Scientist: The target is a Chryseobacterium-group Por secretion system C-terminal sorting domain-containing protein: MKNIMKLSLLIGAFLISTSFSAKDGVFSISLGEVTAKTLHFEVSNAQNVSLYLYDDKKGEIYSENTGNREVVEKSYDLSNLTEGNYYLVAESAIKIEKYKVTIGKDGKVVADKTPVSAINKPEYTINKNVVKLKMSNVAGDVKVSIYDTANNTYYSKDNVAKDGLIDLTFDLNPENPETYIINVEKDGDNFSRMISLK

The starting nanobody, numbered sequentially, is: QVQLQESGGGLVQPGGSLRLSCAASGSVSIFRDAGWYRQAPGKQREPVAISYMFDDPDYAEPVKGRFTISRDNAQNKVYLQMNSLKPEDTAVYYCWLKPSIGSPSSWGQGTQVTVSS

Predicted complex (target, then binder):
Amino acid sequence: MKNIMKLSLLIGAFLISTSFSAKDGVFSISLGEVTAKTLHFEVSNAQNVSLYLYDDKKGEIYSENTGNREVVEKSYDLSNLTEGNYYLVAESAIKIEKYKVTIGKDGKVVADKTPVSAINKPEYTINKNVVKLKMSNVAGDVKVSIYDTANNTYYSKDNVAKDGLIDLTFDLNPENPETYIINVEKDGDNFSRMISLK
Amino acid sequence: QVQLQESGGGLVQPGGSLRLSCAASGSVSIFRDAGWYRQAPGKQREPVAISYMFDDPDYAEPVKGRFTISRDNAQNKVYLQMNSLKPEDTAVYYCWLKPSIGSPSSWGQGTQVTVSS
Repeated sequence: MKNIMKLSLLIGAFLISTSFSAKDGVFSISLGEVTAKTLHFEVSNAQNVSLYLYDDKKGEIYSENTGNREVVEKSYDLSNLTEGNYYLVAESAIKIEKYKVTIGKDGKVVADKTPVSAINKPEYTINKNVVKLKMSNVAGDVKVSIYDTANNTYYSKDNVAKDGLIDLTFDLNPENPETYIINVEKDGDNFSRMISLK
Repeated sequence: QVQLQESGGGLVQPGGSLRLSCAASGSVSIFRDAGWYRQAPGKQREPVAISYMFDDPDYAEPVKGRFTISRDNAQNKVYLQMNSLKPEDTAVYYCWLKPSIGSPSSWGQGTQVTVSS
């Protein structure tokens, strides 16, 4: 099942803030036709994109990273997978896209070419006690929670995007706790960040 | 289903160093996020260091500058280098892993770190 395409993983990519492309990740997915139970697709602007294939019930089947490339072509052989719902997921520093792949009882593979989920990730700016949270191109509600490890909740609200924007500012107490956790939930996905005040 | 096993704990004098290791096994090819939590006697478990796939690592304030998290994805391992240890660092240290988006987190069994003079 594994090893249809091997890619070098760049997970240890150096996180120097001097890299002005450290937040690259405006990728595009083009799904091709499924042939011989093989899912074909192309990733454009494929700089540091993680690709996942996971089973709706069993979780991750396979994952890889595209490295630092302009275009990557992929073929995932699904012939050994059983009937069920699967997802092709592409993730970069700035967004996640999910594509549903269904295998029927007859073994036929169908891949939806429109993502079932596309989320721009939260962006955080932390300056001393002040945390700013932005999400752009967002539709609908986003649940934002701020808590600590002792289960104390300091904020928990559904926030409705205005003109596609979530833009929140929090002034947090630095004395107790010293560490906060901010969680953003959208479409069943959770994005957590540990915040140490200084 | 990811299984995590910590090692490298022990007894150390104040000012000493330890390196914790966490071996991950199972069906995971890459980690999205990985980290270390700790629990001192009578206290709740708290985050210590988190390595994010798409951002700089984060550290709890009491350990900044003293602890360094790193990973070896080829060997499916996560490390915590702990320098300048203090008695306040005494705790059971747990490896934590979030293997993919939408998947539940996994926890190790814990390894004891004791810092005493």

Colleague: All structures and outcomes here are computed, not measured.

Scientist: The first candidate changes binder Arg32 to Gln and Tyr52 to Phe. Arg32 salt-bridges target Glu91, and Tyr52 rests against target Arg193. Will the target be bound less tightly?

Colleague: Yes, less tightly, the prediction says, with no reliable pose. Losing arginine's charge or tyrosine's hydroxyl could be responsible. The starting design remains our reference.

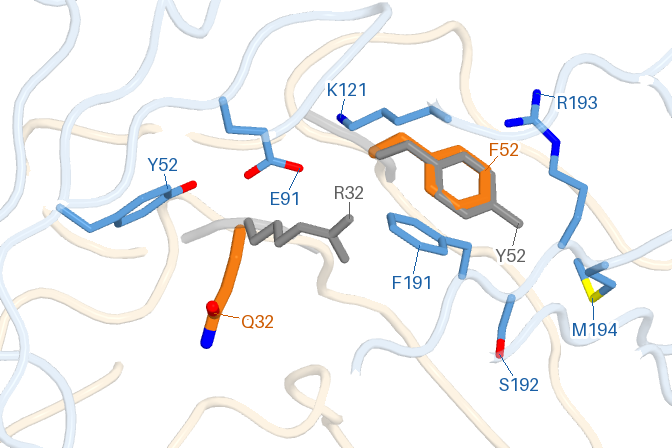
Arg32 to Gln and Tyr52 to Phe, overlaid near target Glu91 and Arg193, with old side chains gray, new ones orange and target residues blue. Dashes in these pictures mark polar contacts in a single prediction; a bond that most other predictions lack is treated as absent in the text.

Scientist: Take binder Arg32 to Tyr with Phe54 to Tyr. Phe54, in CDR2, nestles against target Asn48, Glu91, Ser92 and Ala93. Is binding less or more avid?

Colleague: Far less avid, as modelled, and the placement is uncertain. The Glu91 salt bridge becomes impossible, and an added hydroxyl may suit Phe54's site poorly.

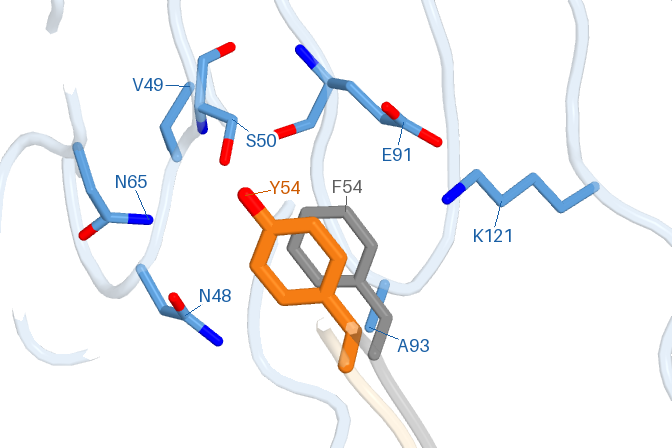
Phe54 to Tyr, overlaid near target Asn48, Glu91 and Ala93.

Scientist: How do binder Asp56 to Ser and Ile101 to Gln affect recognition? Asp56 grazes target Arg193, while Ile101, in CDR3, contacts target Ile96.

Colleague: Predicted recognition suffers, and no dependable pose emerges. Polar glutamine may be a poor partner for Ile96, though the lost negative charge could also matter.

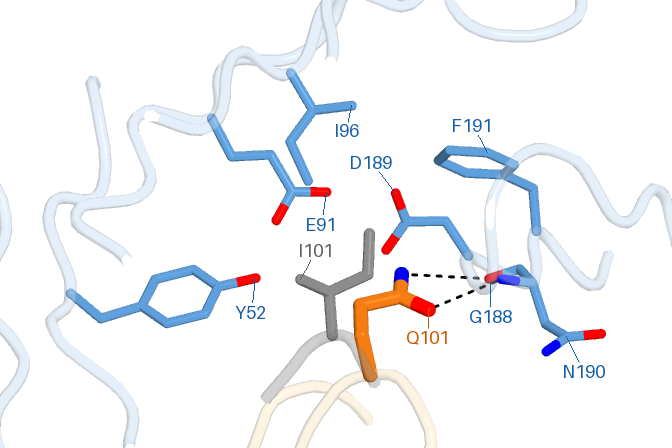
Ile101 to Gln, near target Ile96 and Asp189.

Scientist: Would binder Phe54 to Tyr with Ile101 to Pro, altering the contacts around target Ala93 and Ile96, tighten or loosen the grip?

Colleague: Loosen it, in the model. The binder shifts, its Tyr54 retains only target Glu91, and Pro101 finds no lasting partner. Both sites lose packing, so either mutation could be responsible.

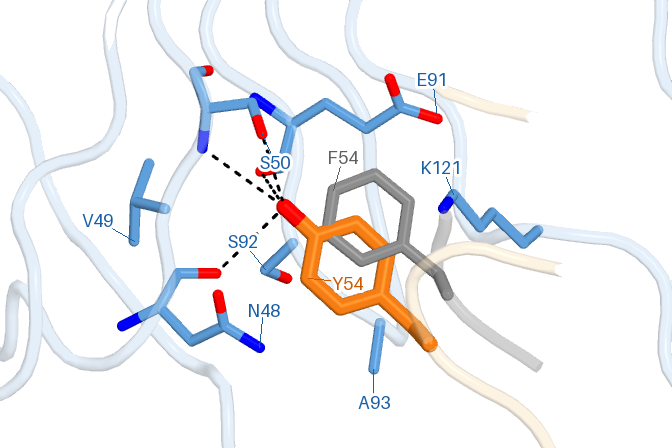
Phe54 to Tyr, near target Asn48, Glu91 and Ala93.

Scientist: Binder Ser29 touches target Ser63 and hydrogen-bonds through its backbone to Glu60, while binder Ile50 brushes target Met194. With Ser29 to Asn and Ile50 to Val, would it hold more firmly?

Colleague: No, less firmly, by prediction, and without a trustworthy pose. Asparagine may be too bulky beside Ser63, or valine too short to reach Met194.

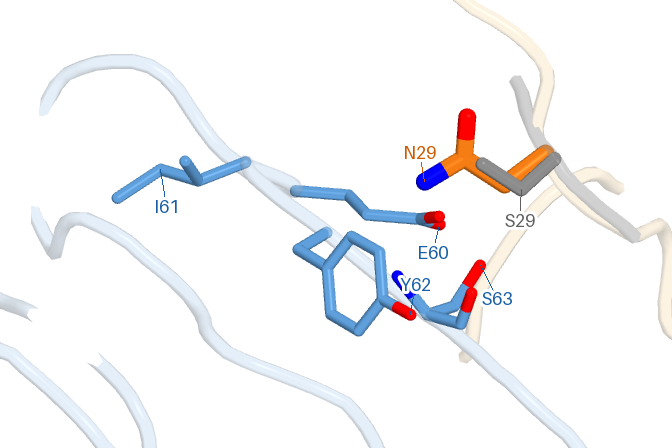
Ser29 to Asn, near target Glu60 and Ser63.

Scientist: Next come binder Tyr52 to Phe, beside target Arg193, and Ser100 to Asp, which lies against the target's own Tyr52. Will binding be less tight?

Colleague: Yes, much less tight, computationally, with the pose unresolved. Aspartate might be repelled by nearby target Glu60, and the binder again lacks its Tyr52 hydroxyl.

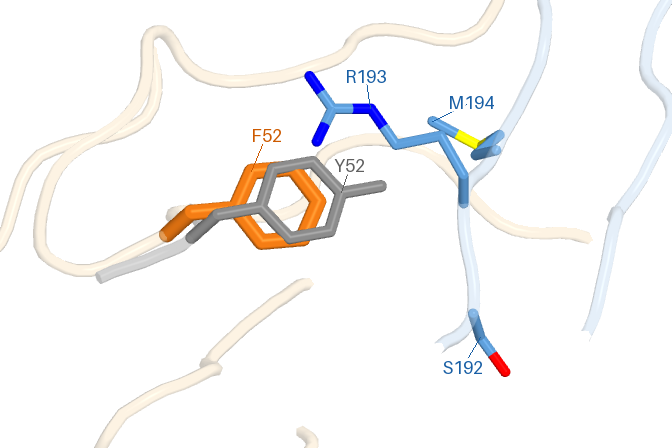
Tyr52 to Phe, overlaid near target Arg193 and Met194.

Scientist: Does binder Phe54 to Arg with Ile101 to Leu, at the target's Ala93 patch and Ile96 respectively, bind less or more avidly?

Colleague: Less avidly, the model suggests, though it cannot place the binder reliably. Leucine is the milder change, so I suspect the replacement of a flat ring with a flexible, charged chain.

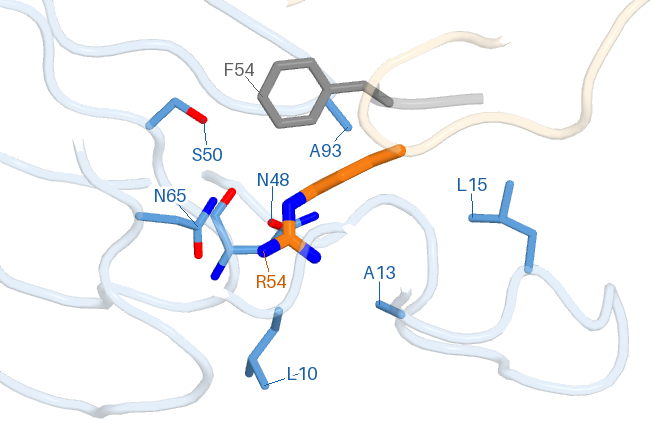
Phe54 to Arg, overlaid near target Asn48, Ser50 and Ala93.

Scientist: What do binder Ser27 to Asn and Asp55 to Gly do to recognition? Ser27 has no regular partner, and Asp55 salt-bridges target Arg193.

Colleague: Predicted recognition looks essentially the same, so the reference stays. Neither new residue engages the target, and binder Ile30 loses its backbone hydrogen bond to target Ser63. The salt bridge seems dispensable, perhaps because binder Asp58 also pairs with Arg193.

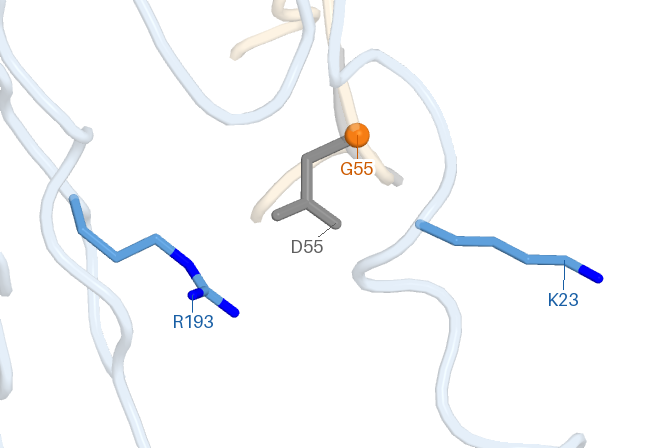
Asp55 to Gly, near target Lys23 and Arg193.

Scientist: Binder Ile30, in CDR1, contacts target Tyr52 and Ser63, and Ser100 touches that same tyrosine. Would Ile30 to Met with Ser100 to Gly tighten or loosen the grip?

Colleague: Tighten it, by prediction, making this the new reference. Met30 loses the backbone hydrogen bond to Ser63 but extends its packing to target Ser50 and Glu64. Gly100 only skims target Tyr52, Tyr54 and Glu60. Flexible methionine may fit these strands better, while glycine may relax CDR3.

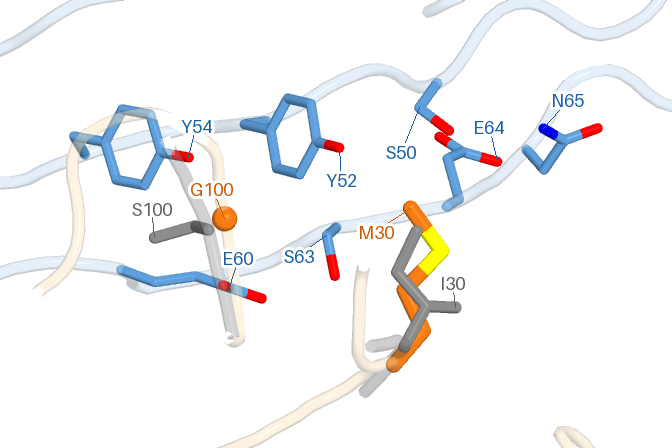
Ile30 to Met and Ser100 to Gly, near target Ser50, Tyr52, Ser63 and Glu64.

Scientist: Binder Ser29 now hydrogen-bonds to target Ser63's backbone, and Pro99 lightly touches target Tyr52 and Glu60. Would Ser29 to Asn with Pro99 to Tyr hold more firmly?

Colleague: No, the expected hold is weaker. Asn29 merely brushes target Glu60 through Ser63, Tyr99 has no stable contact, and gains elsewhere come with losses. Serine's small size and proline's rigidity may both be useful.

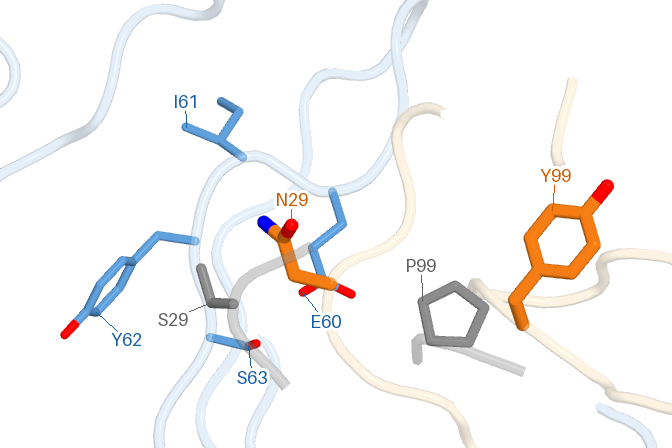
Ser29 to Asn and Pro99 to Tyr, near target Glu60, Tyr62 and Ser63.

Scientist: Will binding be less tight after binder Tyr52 to Phe, against target Arg193, and Phe54 to Met, against the Ala93 patch?

Colleague: Yes, far less tight in the prediction, with no convincing pose. Methionine is hydrophobic too, so ring shape may matter at position 54, although the missing hydroxyl at 52 could equally explain it.

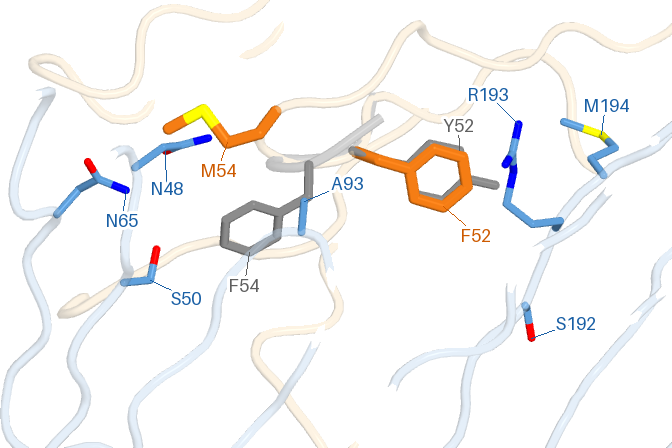
Tyr52 to Phe and Phe54 to Met, overlaid near target Asn48, Ala93 and Arg193.

Scientist: Consider binder Phe54 to Leu, at that same patch, with Asp55 to Lys, at the salt bridge to target Arg193. Less or more avid?

Colleague: Much less avid, as computed, and the pose is doubtful. Removing Asp55's charge was tolerated earlier, but reversing it may repel Arg193. Leucine also lacks phenylalanine's broad face.

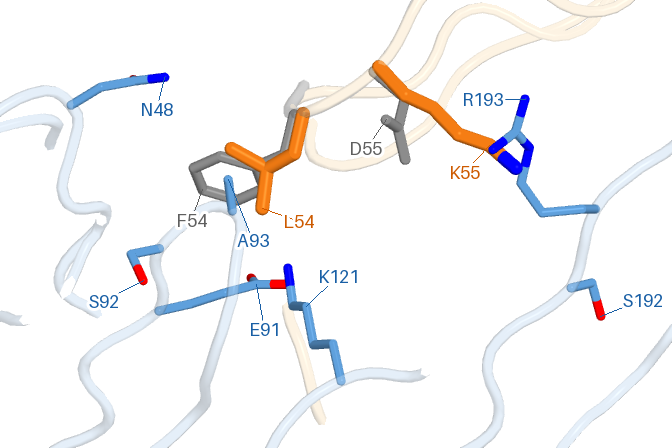
Phe54 to Leu and Asp55 to Lys, overlaid near target Glu91, Ala93 and Arg193.

Scientist: How do binder Arg32 to Gln and Asp58 to Glu affect recognition? Arg32 pairs with target Glu91, while Asp58 pairs with Arg193 and contacts Met194, hydrogen-bonding to its backbone.

Colleague: Modelled recognition suffers badly. Gln32 hydrogen-bonds to target Glu60 instead. Glu58 keeps the salt bridge and packing but drops the hydrogen bond. I suspect the lost Glu91 pairing, since every candidate replacing Arg32 has fared worse, though always alongside another mutation.

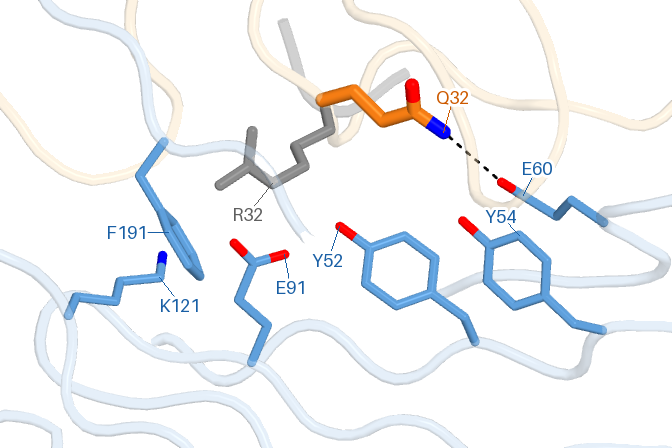
Arg32 to Gln, near target Glu60, Glu91 and Lys121.

Scientist: Binder Met53 grazes target Asn48, Ser50 and Asn65. Would Met53 to Leu with Asp58 to Ala, at those Arg193 and Met194 contacts, tighten or loosen the grip?

Colleague: Tighten it, the model says, and this becomes the reference. Leu53's backbone hydrogen-bonds to Asn48. Ala58 gives up the polar contacts but still lies against Met194, whose backbone now hydrogen-bonds to binder Tyr52. A small nonpolar residue may suit Met194, though leucine could account for the gain.

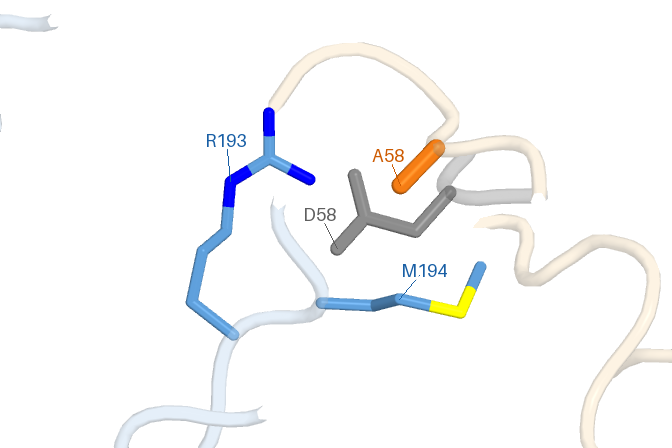
Asp58 to Ala, near target Arg193 and Met194.

Scientist: Neither binder Phe31 nor Gly102 contacts the target consistently. With Phe31 to Met and Gly102 to Tyr, would it hold more firmly?

Colleague: Yes, more firmly, by prediction, so both are kept. Met31 stays unengaged, but Tyr102 settles against target Tyr52, Tyr54, Glu60 and Val89 and hydrogen-bonds to Asp189. Its ring probably covers an unused, partly hydrophobic surface while its hydroxyl reaches the polar edge.

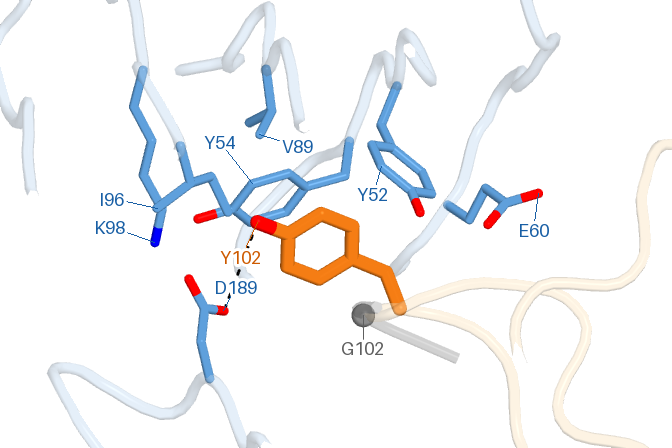
Gly102 to Tyr, near target Tyr52, Tyr54, Val89 and Asp189.

Scientist: Which design is best overall?

Colleague: That last one, predicted to bind far better than the start, with a confidently modelled interface: QVQLQESGGGLVQPGGSLRLSCAASGSVSMMRDAGWYRQAPGKQREPVAISYLFDDPAYAEPVKGRFTISRDNAQNKVYLQMNSLKPEDTAVYYCWLKPGIYSPSSWGQGTQVTVSS

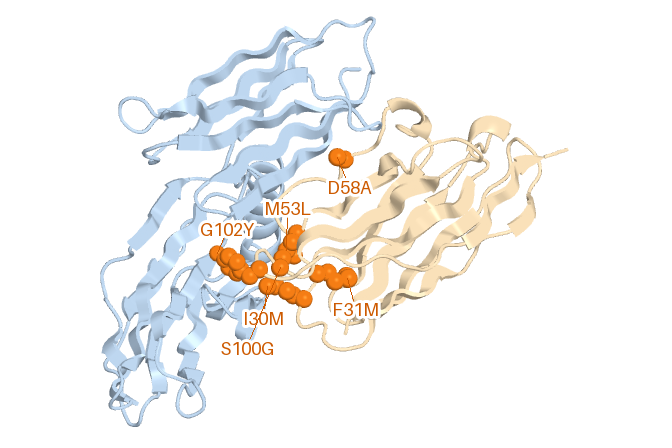
The final complex, target pale blue and binder pale orange, with mutated side chains as orange spheres.

Scientist: What does this target want from a binder?

Colleague: The predictions favor covering the strands around target Tyr52, using flexible methionine at binder position 30 and tyrosine at 102, with small residues at 29 and 100 and hydrophobic Ile101. They favor binder Arg32 paired with target Glu91, Phe54 against the Asn48 and Ala93 patch, and neighboring Leu53. Around target Arg193 and Met194, they favor binder Tyr52 with its hydroxyl and a small Ala58, and neither original salt bridge to Arg193 looks essential.

They argue against replacing binder Arg32, Tyr52 or Phe54, and against a positive charge at 55 or a negative one at 100. Because mutations always come in pairs, each preference remains an inference.